Point mutations in a nanobody against a bacterial DUF433 domain-containing protein

The target, a DUF433 domain-containing protein: MEIQDYFDFLASDDIRIKGSRIGIESVLYEYIYRARAPEEITQQFDTITLEQVHATILYYLHNKEEVSAYLADWLEFCRQQREEQKQNPSPARQRFRQLKAEAALER

The starting nanobody: QLQLVESGGGLVQAGGSMRLSCAASGTIIPSAMGWHRQAPGKQRELVAKIIVGYTIYDDSVKGRFTISRDNTKNTVYLQMNSLKVEDTAVYYCAAERGRGGRTTYWGQGTQVTVSS

Structure prediction before any mutation:
Amino acid sequence: MEIQDYFDFLASDDIRIKGSRIGIESVLYEYIYRARAPEEITQQFDTITLEQVHATILYYLHNKEEVSAYLADWLEFCRQQREEQKQNPSPARQRFRQLKAEAALER
Amino acid sequence: QLQLVESGGGLVQAGGSMRLSCAASGTIIPSAMGWHRQAPGKQRELVAKIIVGYTIYDDSVKGRFTISRDNTKNTVYLQMNSLKVEDTAVYYCAAERGRGGRTTYWGQGTQVTVSS
Repeated sequence: MEIQDYFDFLASDDIRIKGSRIGIESVLYEYIYRARAPEEITQQFDTITLEQVHATILYYLHNKEEVSAYLADWLEFCRQQREEQKQNPSPARQRFRQLKAEAALER
Repeated sequence: QLQLVESGGGLVQAGGSMRLSCAASGTIIPSAMGWHRQAPGKQRELVAKIIVGYTIYDDSVKGRFTISRDNTKNTVYLQMNSLKVEDTAVYYCAAERGRGGRTTYWGQGTQVTVSS
């Protein structure tokens, strides 16, 4: 069994733990940025095993440059999504902004 | 906008070898890099792809072709050995980037002709 057999490589930005819907970015975010132990991560994601969490960490450690870029791209996508919501607010947010602007004019 | 430029194509006799190169105008690290080919009268088909160190090959080229990348040179390669007449095609470099691989950048293509 090769380490890559633990994953489904769906796209450049979509590598999932096989048999689950969990992307490697979810596990690695907890490990790298939140410093969670593998056992804690396993408890957090009920569809994956401790073996799969360790396999994900090992894959990262063997491919640090590429996986770090994968994670950076994911974080930038999340940042862009937050910015897009500011530029194109939901109907509820649009309504709130309209009411706020109307209140400012009545002062 | 990522730009891709292929080189290394040409005429080769069957059984021979050829190496294609694809230089990118920027970093290729966040991209899945690949080679596709289109033979006359056929649809473009995937030949090889590399995703974060994982490689995928079409069955017709396994064991004969090798994809690799040099991230410091922003270049991807296709080493083609034991070439066959049916490998004759225009070969295109591709970079997949963005959410769900939605953005694909293509090179202009390079002709590979294998004579018997």

The site combined a target loop carrying S12 and D13, the strand residues F9 and I15, and a helical surface. That surface included Q4, the aromatics Y59, Y70, W74 and F77, and the acids E66 and D73. Numbering runs sequentially along each chain rather than by an antibody scheme. All structures and binding changes here were computed, and none was measured at the bench.

Each mutant was made from, and compared with, the best design so far, called the template. Mutations were always in the nanobody.

R99H changed a CDR3 arginine that formed salt bridges with target D13 and D73 and lay against F77. Predicted binding was unchanged. Histidine hydrogen-bonded to both aspartates and kept the F77 contact, so one set of polar interactions probably stood in for another. The template kept R99.

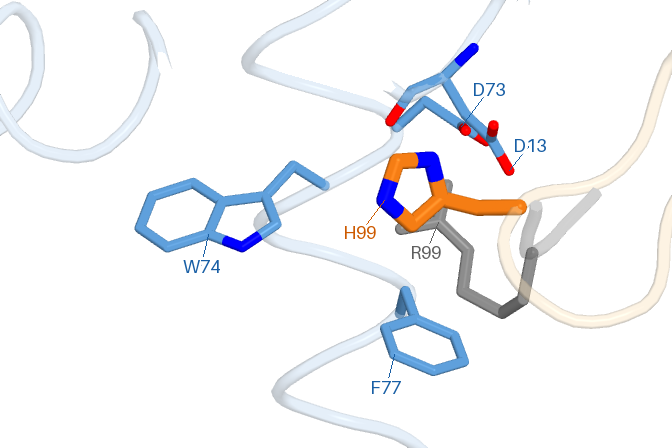
R99H beside target D13, D73, W74 and F77, with the old side chain in gray, the new one in orange and target residues in blue. Dashes in these pictures mark polar contacts in a single prediction; the text follows the consensus of the predictions, so the two can differ.

A32V enlarged a CDR1 alanine resting against target S12. The modelled interface held steady. Valine touched the same serine and found no further partner for its extra carbons, and the mutation was not kept.

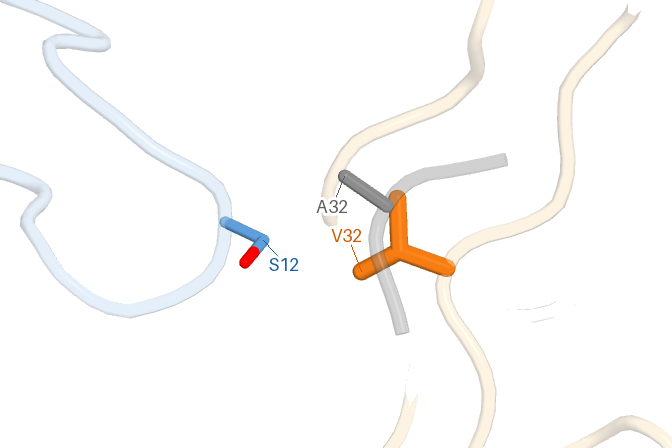
A32V next to target S12.

G100V added a side chain in CDR3 where the glycine backbone hydrogen-bonded to target D13. Predicted binding stayed about level, and G100 remained. Valine gave up that bond and met target E76 and F77 instead, apparently an even trade.

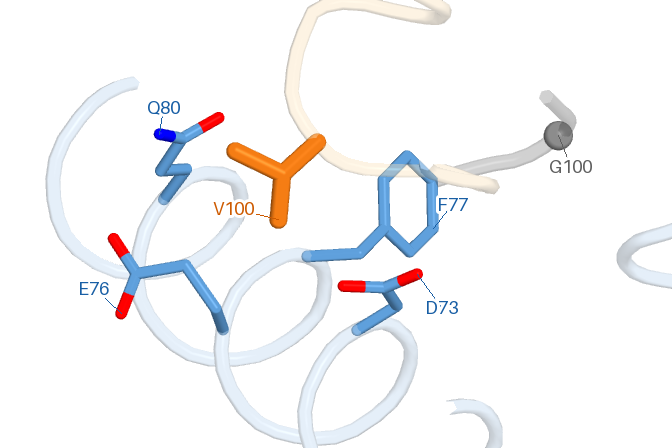
G100V near target D73, E76 and F77, with the old binder overlaid on the new pose.

V52I lengthened a CDR2 valine that sat among target I15, Y59, E66 and V67, with a backbone hydrogen bond to Y59. The modelled interface improved, and this mutant became the template. Isoleucine kept the bond and exchanged V67 for target N63 and Y70, while the backbone of nanobody G53 gained a hydrogen bond to target Q4. The extra carbon probably filled this partly aromatic patch more snugly.

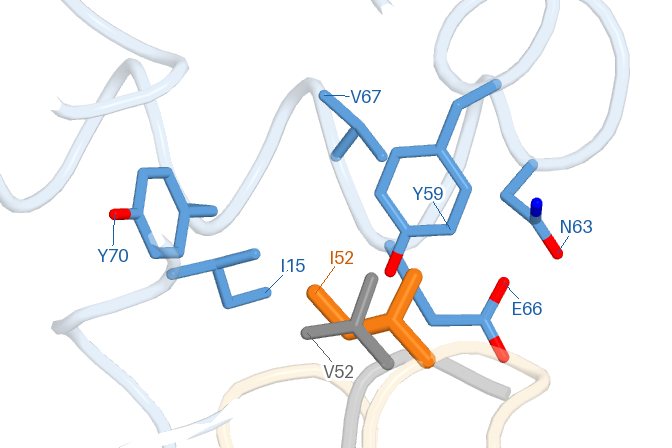
V52I among target I15, Y59, N63, E66, V67 and Y70.

G53Y replaced the glycine whose backbone now bonded to target Q4. Predicted binding was reduced, so G53 stayed. Tyrosine lost the bond and only grazed the target, and neighbouring I52 lost touch with target I15 and Y70. The ring may have unseated CDR2.

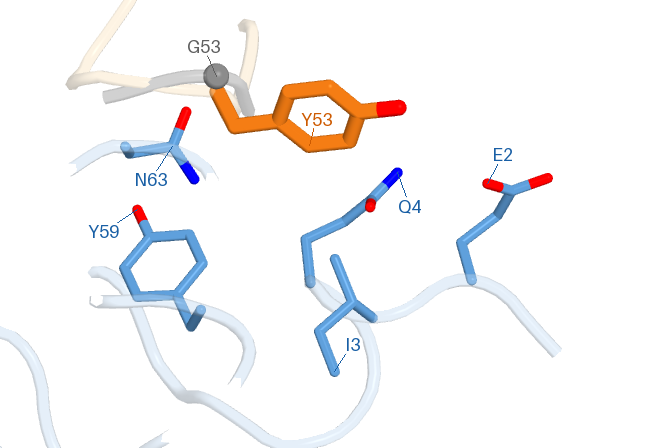
G53Y near target Q4, Y59 and N63.

R99H was then tried on the I52 template, where the arginine merely rested against target D13, without its earlier salt bridges. Predicted binding was greatly improved, and the mutation was carried forward. Histidine hydrogen-bonded to the backbone of target D13 and nestled against D13, D73, W74 and F77, while nanobody I51 and E96 gained contacts with target S12. The compact ring seemed to suit this acidic, aromatic patch. It probably helped more than before because the arginine it replaced was contributing less.

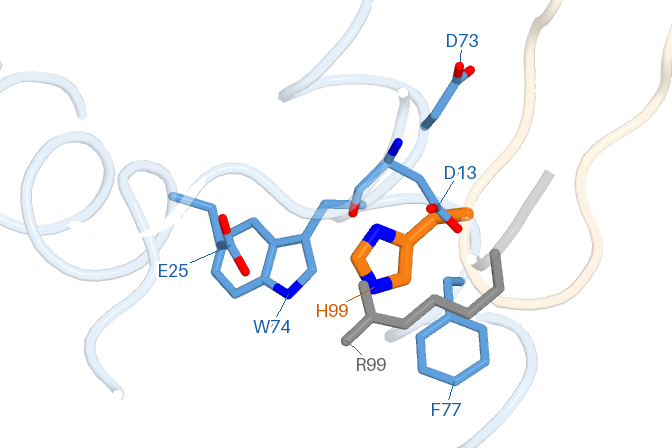
R99H among target D13, E25, D73, W74 and F77.

R97G removed a CDR3 side chain that formed a salt bridge with target D73. The modelled interface was no better or worse, and the template stood. Glycine hardly reached D73, and nanobody H99 lost its contacts with target D13 and D73. The contacts do not explain why these losses cost so little.

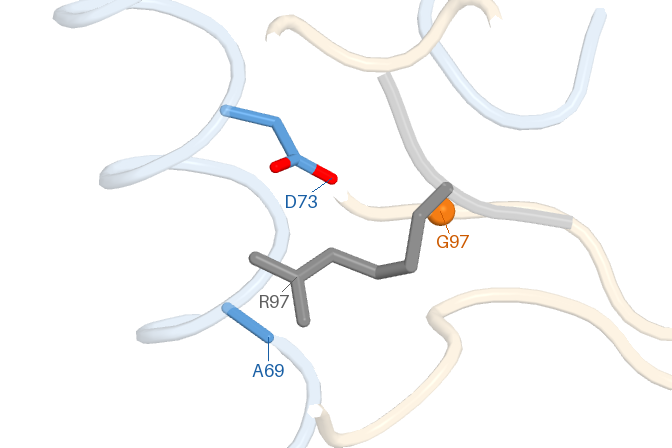
R97G beside target A69 and D73.

G100A put a methyl group on the glycine whose backbone bonded to target D13. This left predicted binding about the same and was not adopted. Alanine preserved the bond and touched target F77, suggesting room for a small side chain but little need for one.

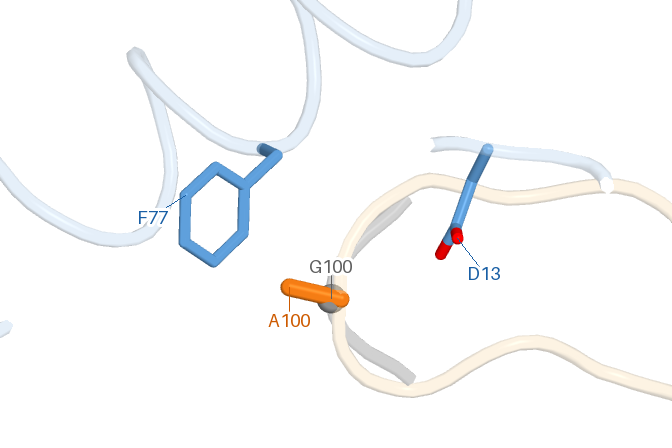
G100A with target D13 and F77.

G100V changed that same D13-bonded glycine, now with I52 and H99 present. There was no appreciable change in predicted binding, and glycine was retained. Valine lost the bond and leaned on target D73 and E76, so new packing again seemed to offset the loss.

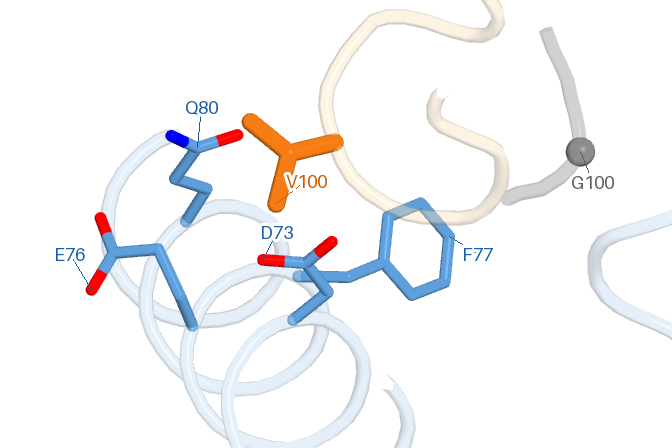
G100V near target D73, E76, F77 and Q80, with the old binder superimposed on the new pose.

G98E introduced an acid where the CDR3 backbone hydrogen-bonded to target D73. The modelled interface deteriorated sharply, and the mutant was dropped. Glutamate bonded to target S12 but sat close to the negatively charged D13, and nanobody H99 came away from target D13 and W74. Charge repulsion was a likely cause, perhaps along with the loss of glycine's flexibility.

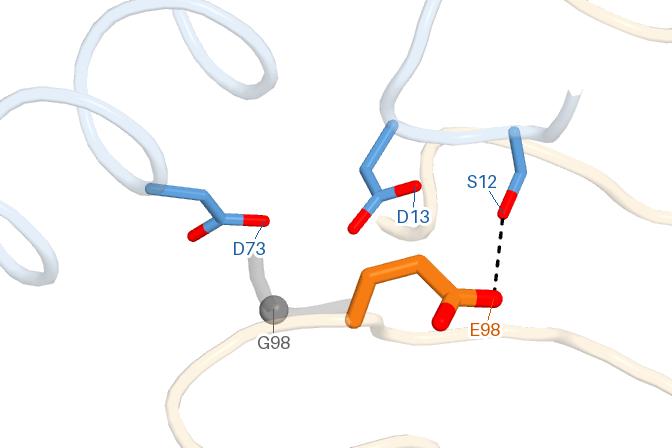
G98E with target S12, D13 and D73.

Y54V shrank a CDR2 tyrosine lying against target Q4 and F9. Predicted binding was reduced, leaving Y54 in place. Valine still touched both, but nanobody G53 lost its bond to Q4. A broad ring probably covered this surface and supported the adjacent backbone better than a short, branched side chain.

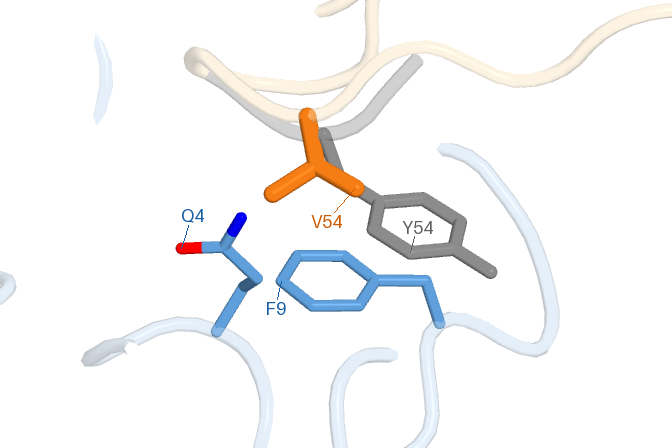
Y54V against target Q4 and F9.

R102K swapped a CDR3 arginine that touched target D13 and formed a salt bridge with it. Predicted binding hardly moved, and R102 stayed. Lysine kept the contact without the bridge, suggesting that the bridge added little.

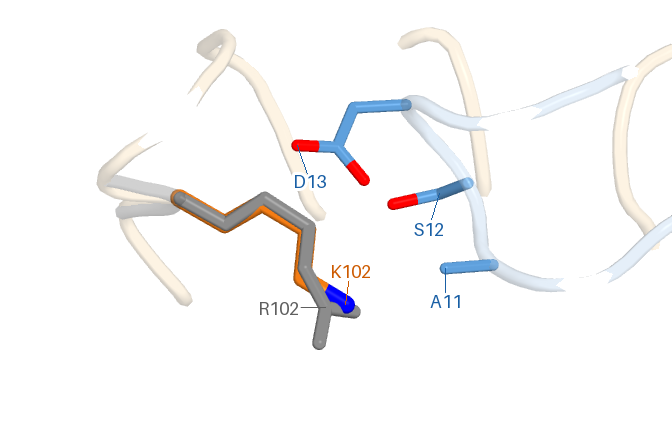
R102K near target A11, S12 and D13.

R97S put a small polar residue in place of the arginine paired with target D73. The modelled interface improved, making this the new template. Serine only brushed D73, while nanobody I29 gained contacts with target E66 and A69. R97G had brought no gain, so removing arginine was not the whole explanation. Serine may have shed the bulk while holding the loop in shape better than glycine, since H99 kept its contacts this time.

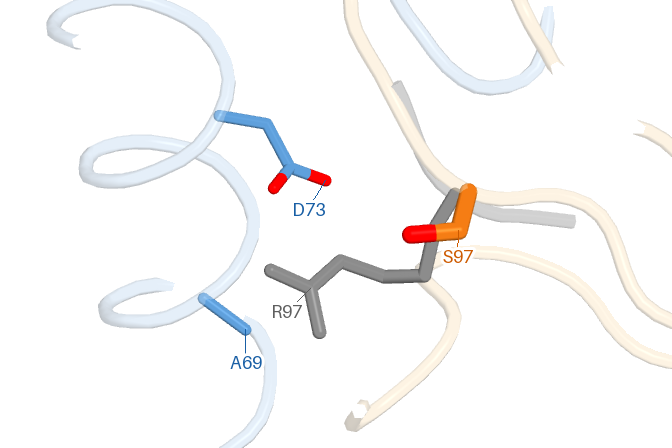
R97S beside target A69 and D73.

I52P replaced the isoleucine that contacted target Y59, N63, E66, V67 and Y70 and bonded to Y59 through its backbone. Predicted binding was severely reduced, and I52 was kept. The nanobody could not be placed reliably, so there were no new contacts to interpret. Proline lacks a backbone NH and restricts loop geometry, and either could have disrupted the fit at Y59.

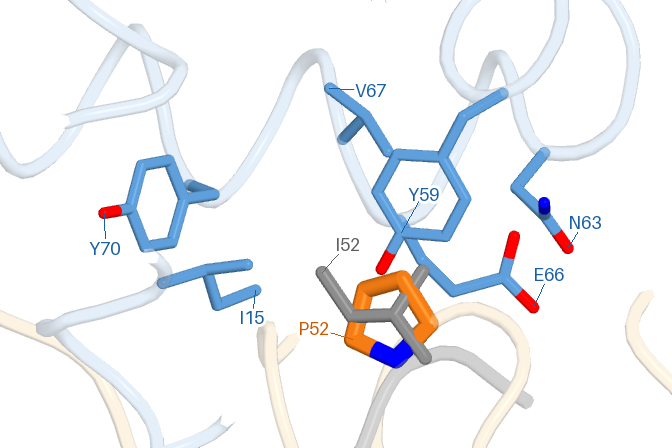
I52P with target Y59, N63, E66, V67 and Y70.

R102S shortened the arginine that, in this template, hydrogen-bonded to target S12 and paired with D13. The modelled interface fared about the same, so the template did not change. Serine kept the S12 bond, and the backbone of nanobody G101 picked up target D13, possibly compensating. As with lysine, the salt bridge looked dispensable.

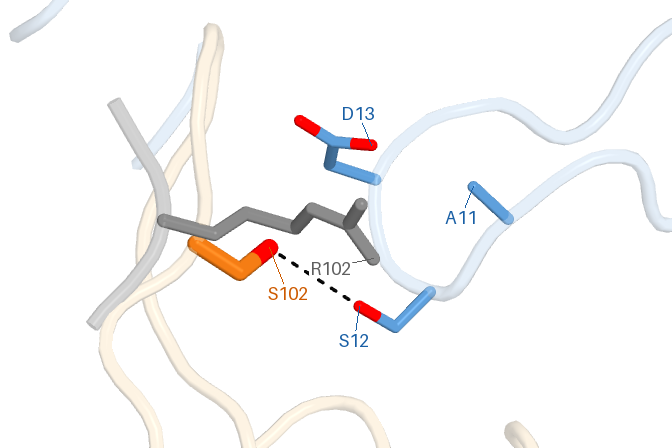
R102S near target A11, S12 and D13.

S31F placed a large ring at a CDR1 serine that hydrogen-bonded to the backbone of target S12. A large reduction in predicted binding followed, and S31 remained. Phenylalanine found no consistent partner, and nanobody E96 lost its hold on S12 too. The ring could not replace the hydroxyl's hydrogen bonding and probably crowded this polar spot.

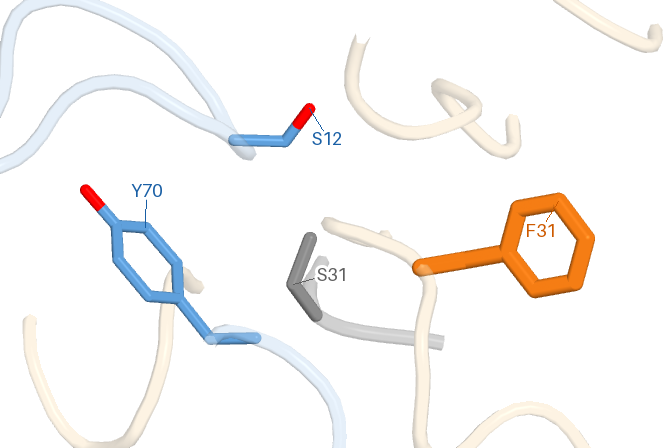
S31F with target S12 and Y70.

I52W put the largest side chain where isoleucine fitted among target Y59, N63, E66, V67 and Y70. The modelled interface deteriorated badly, and the mutant was set aside. No dependable binding arrangement emerged, so the reason is uncertain, but tryptophan was probably too big for a space that accepted valine and isoleucine.

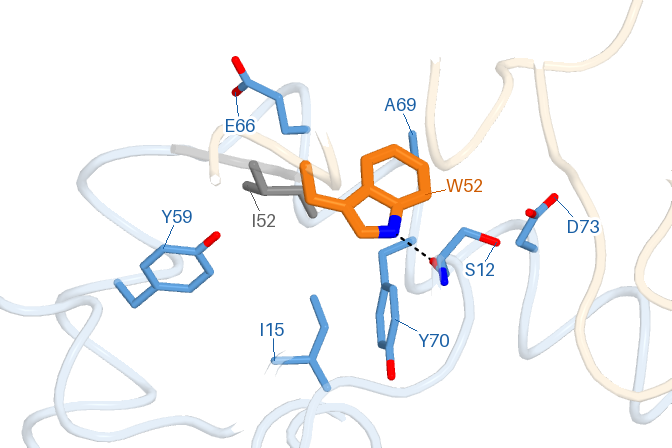
I52W with target I15, Y59, E66 and Y70.

The best design overall carried V52I, R97S and R99H. Its interface was modelled with confidence, and its predicted binding was greatly improved over the start.

Its sequence: QLQLVESGGGLVQAGGSMRLSCAASGTIIPSAMGWHRQAPGKQRELVAKIIIGYTIYDDSVKGRFTISRDNTKNTVYLQMNSLKVEDTAVYYCAAESGHGGRTTYWGQGTQVTVSS

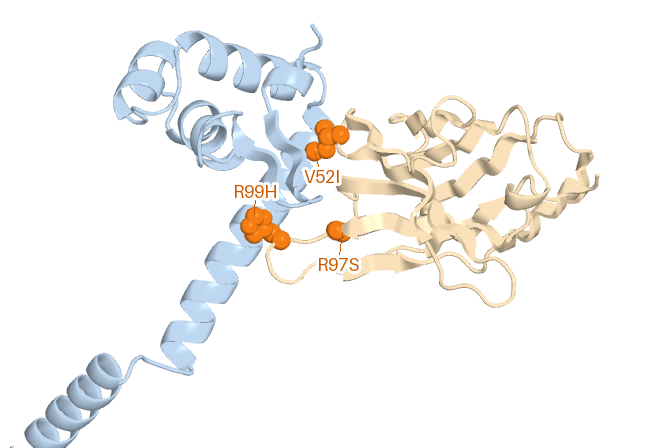
The whole final complex, with the target in pale blue, the nanobody in pale orange and the side chains that differ from the start as orange spheres.

Against this target, the predictions favored two main anchors. In CDR2, they preferred a medium-sized, branched hydrophobic residue at 52, with isoleucine the best tried against target Y59 and Y70, followed by glycine at 53 and tyrosine at 54 by target Q4 and F9. In CDR3, once I52 was present, they favored histidine at 99 against target D13, D73, W74 and F77, supported by serine at 97 and glycine at 98. Nanobody S31 and E96 supplied hydrogen bonds to target S12, while positions 32, 100 and 102 tolerated the substitutions tried.

The predictions disfavored large rings at nanobody positions 31, 52 and 53, proline at 52, valine at 54, and an acid at 98 beside target D13. Although the site was acidic, the arginine salt bridges tested proved replaceable, and the modelled interface appeared to depend more on close fit and backbone hydrogen bonds.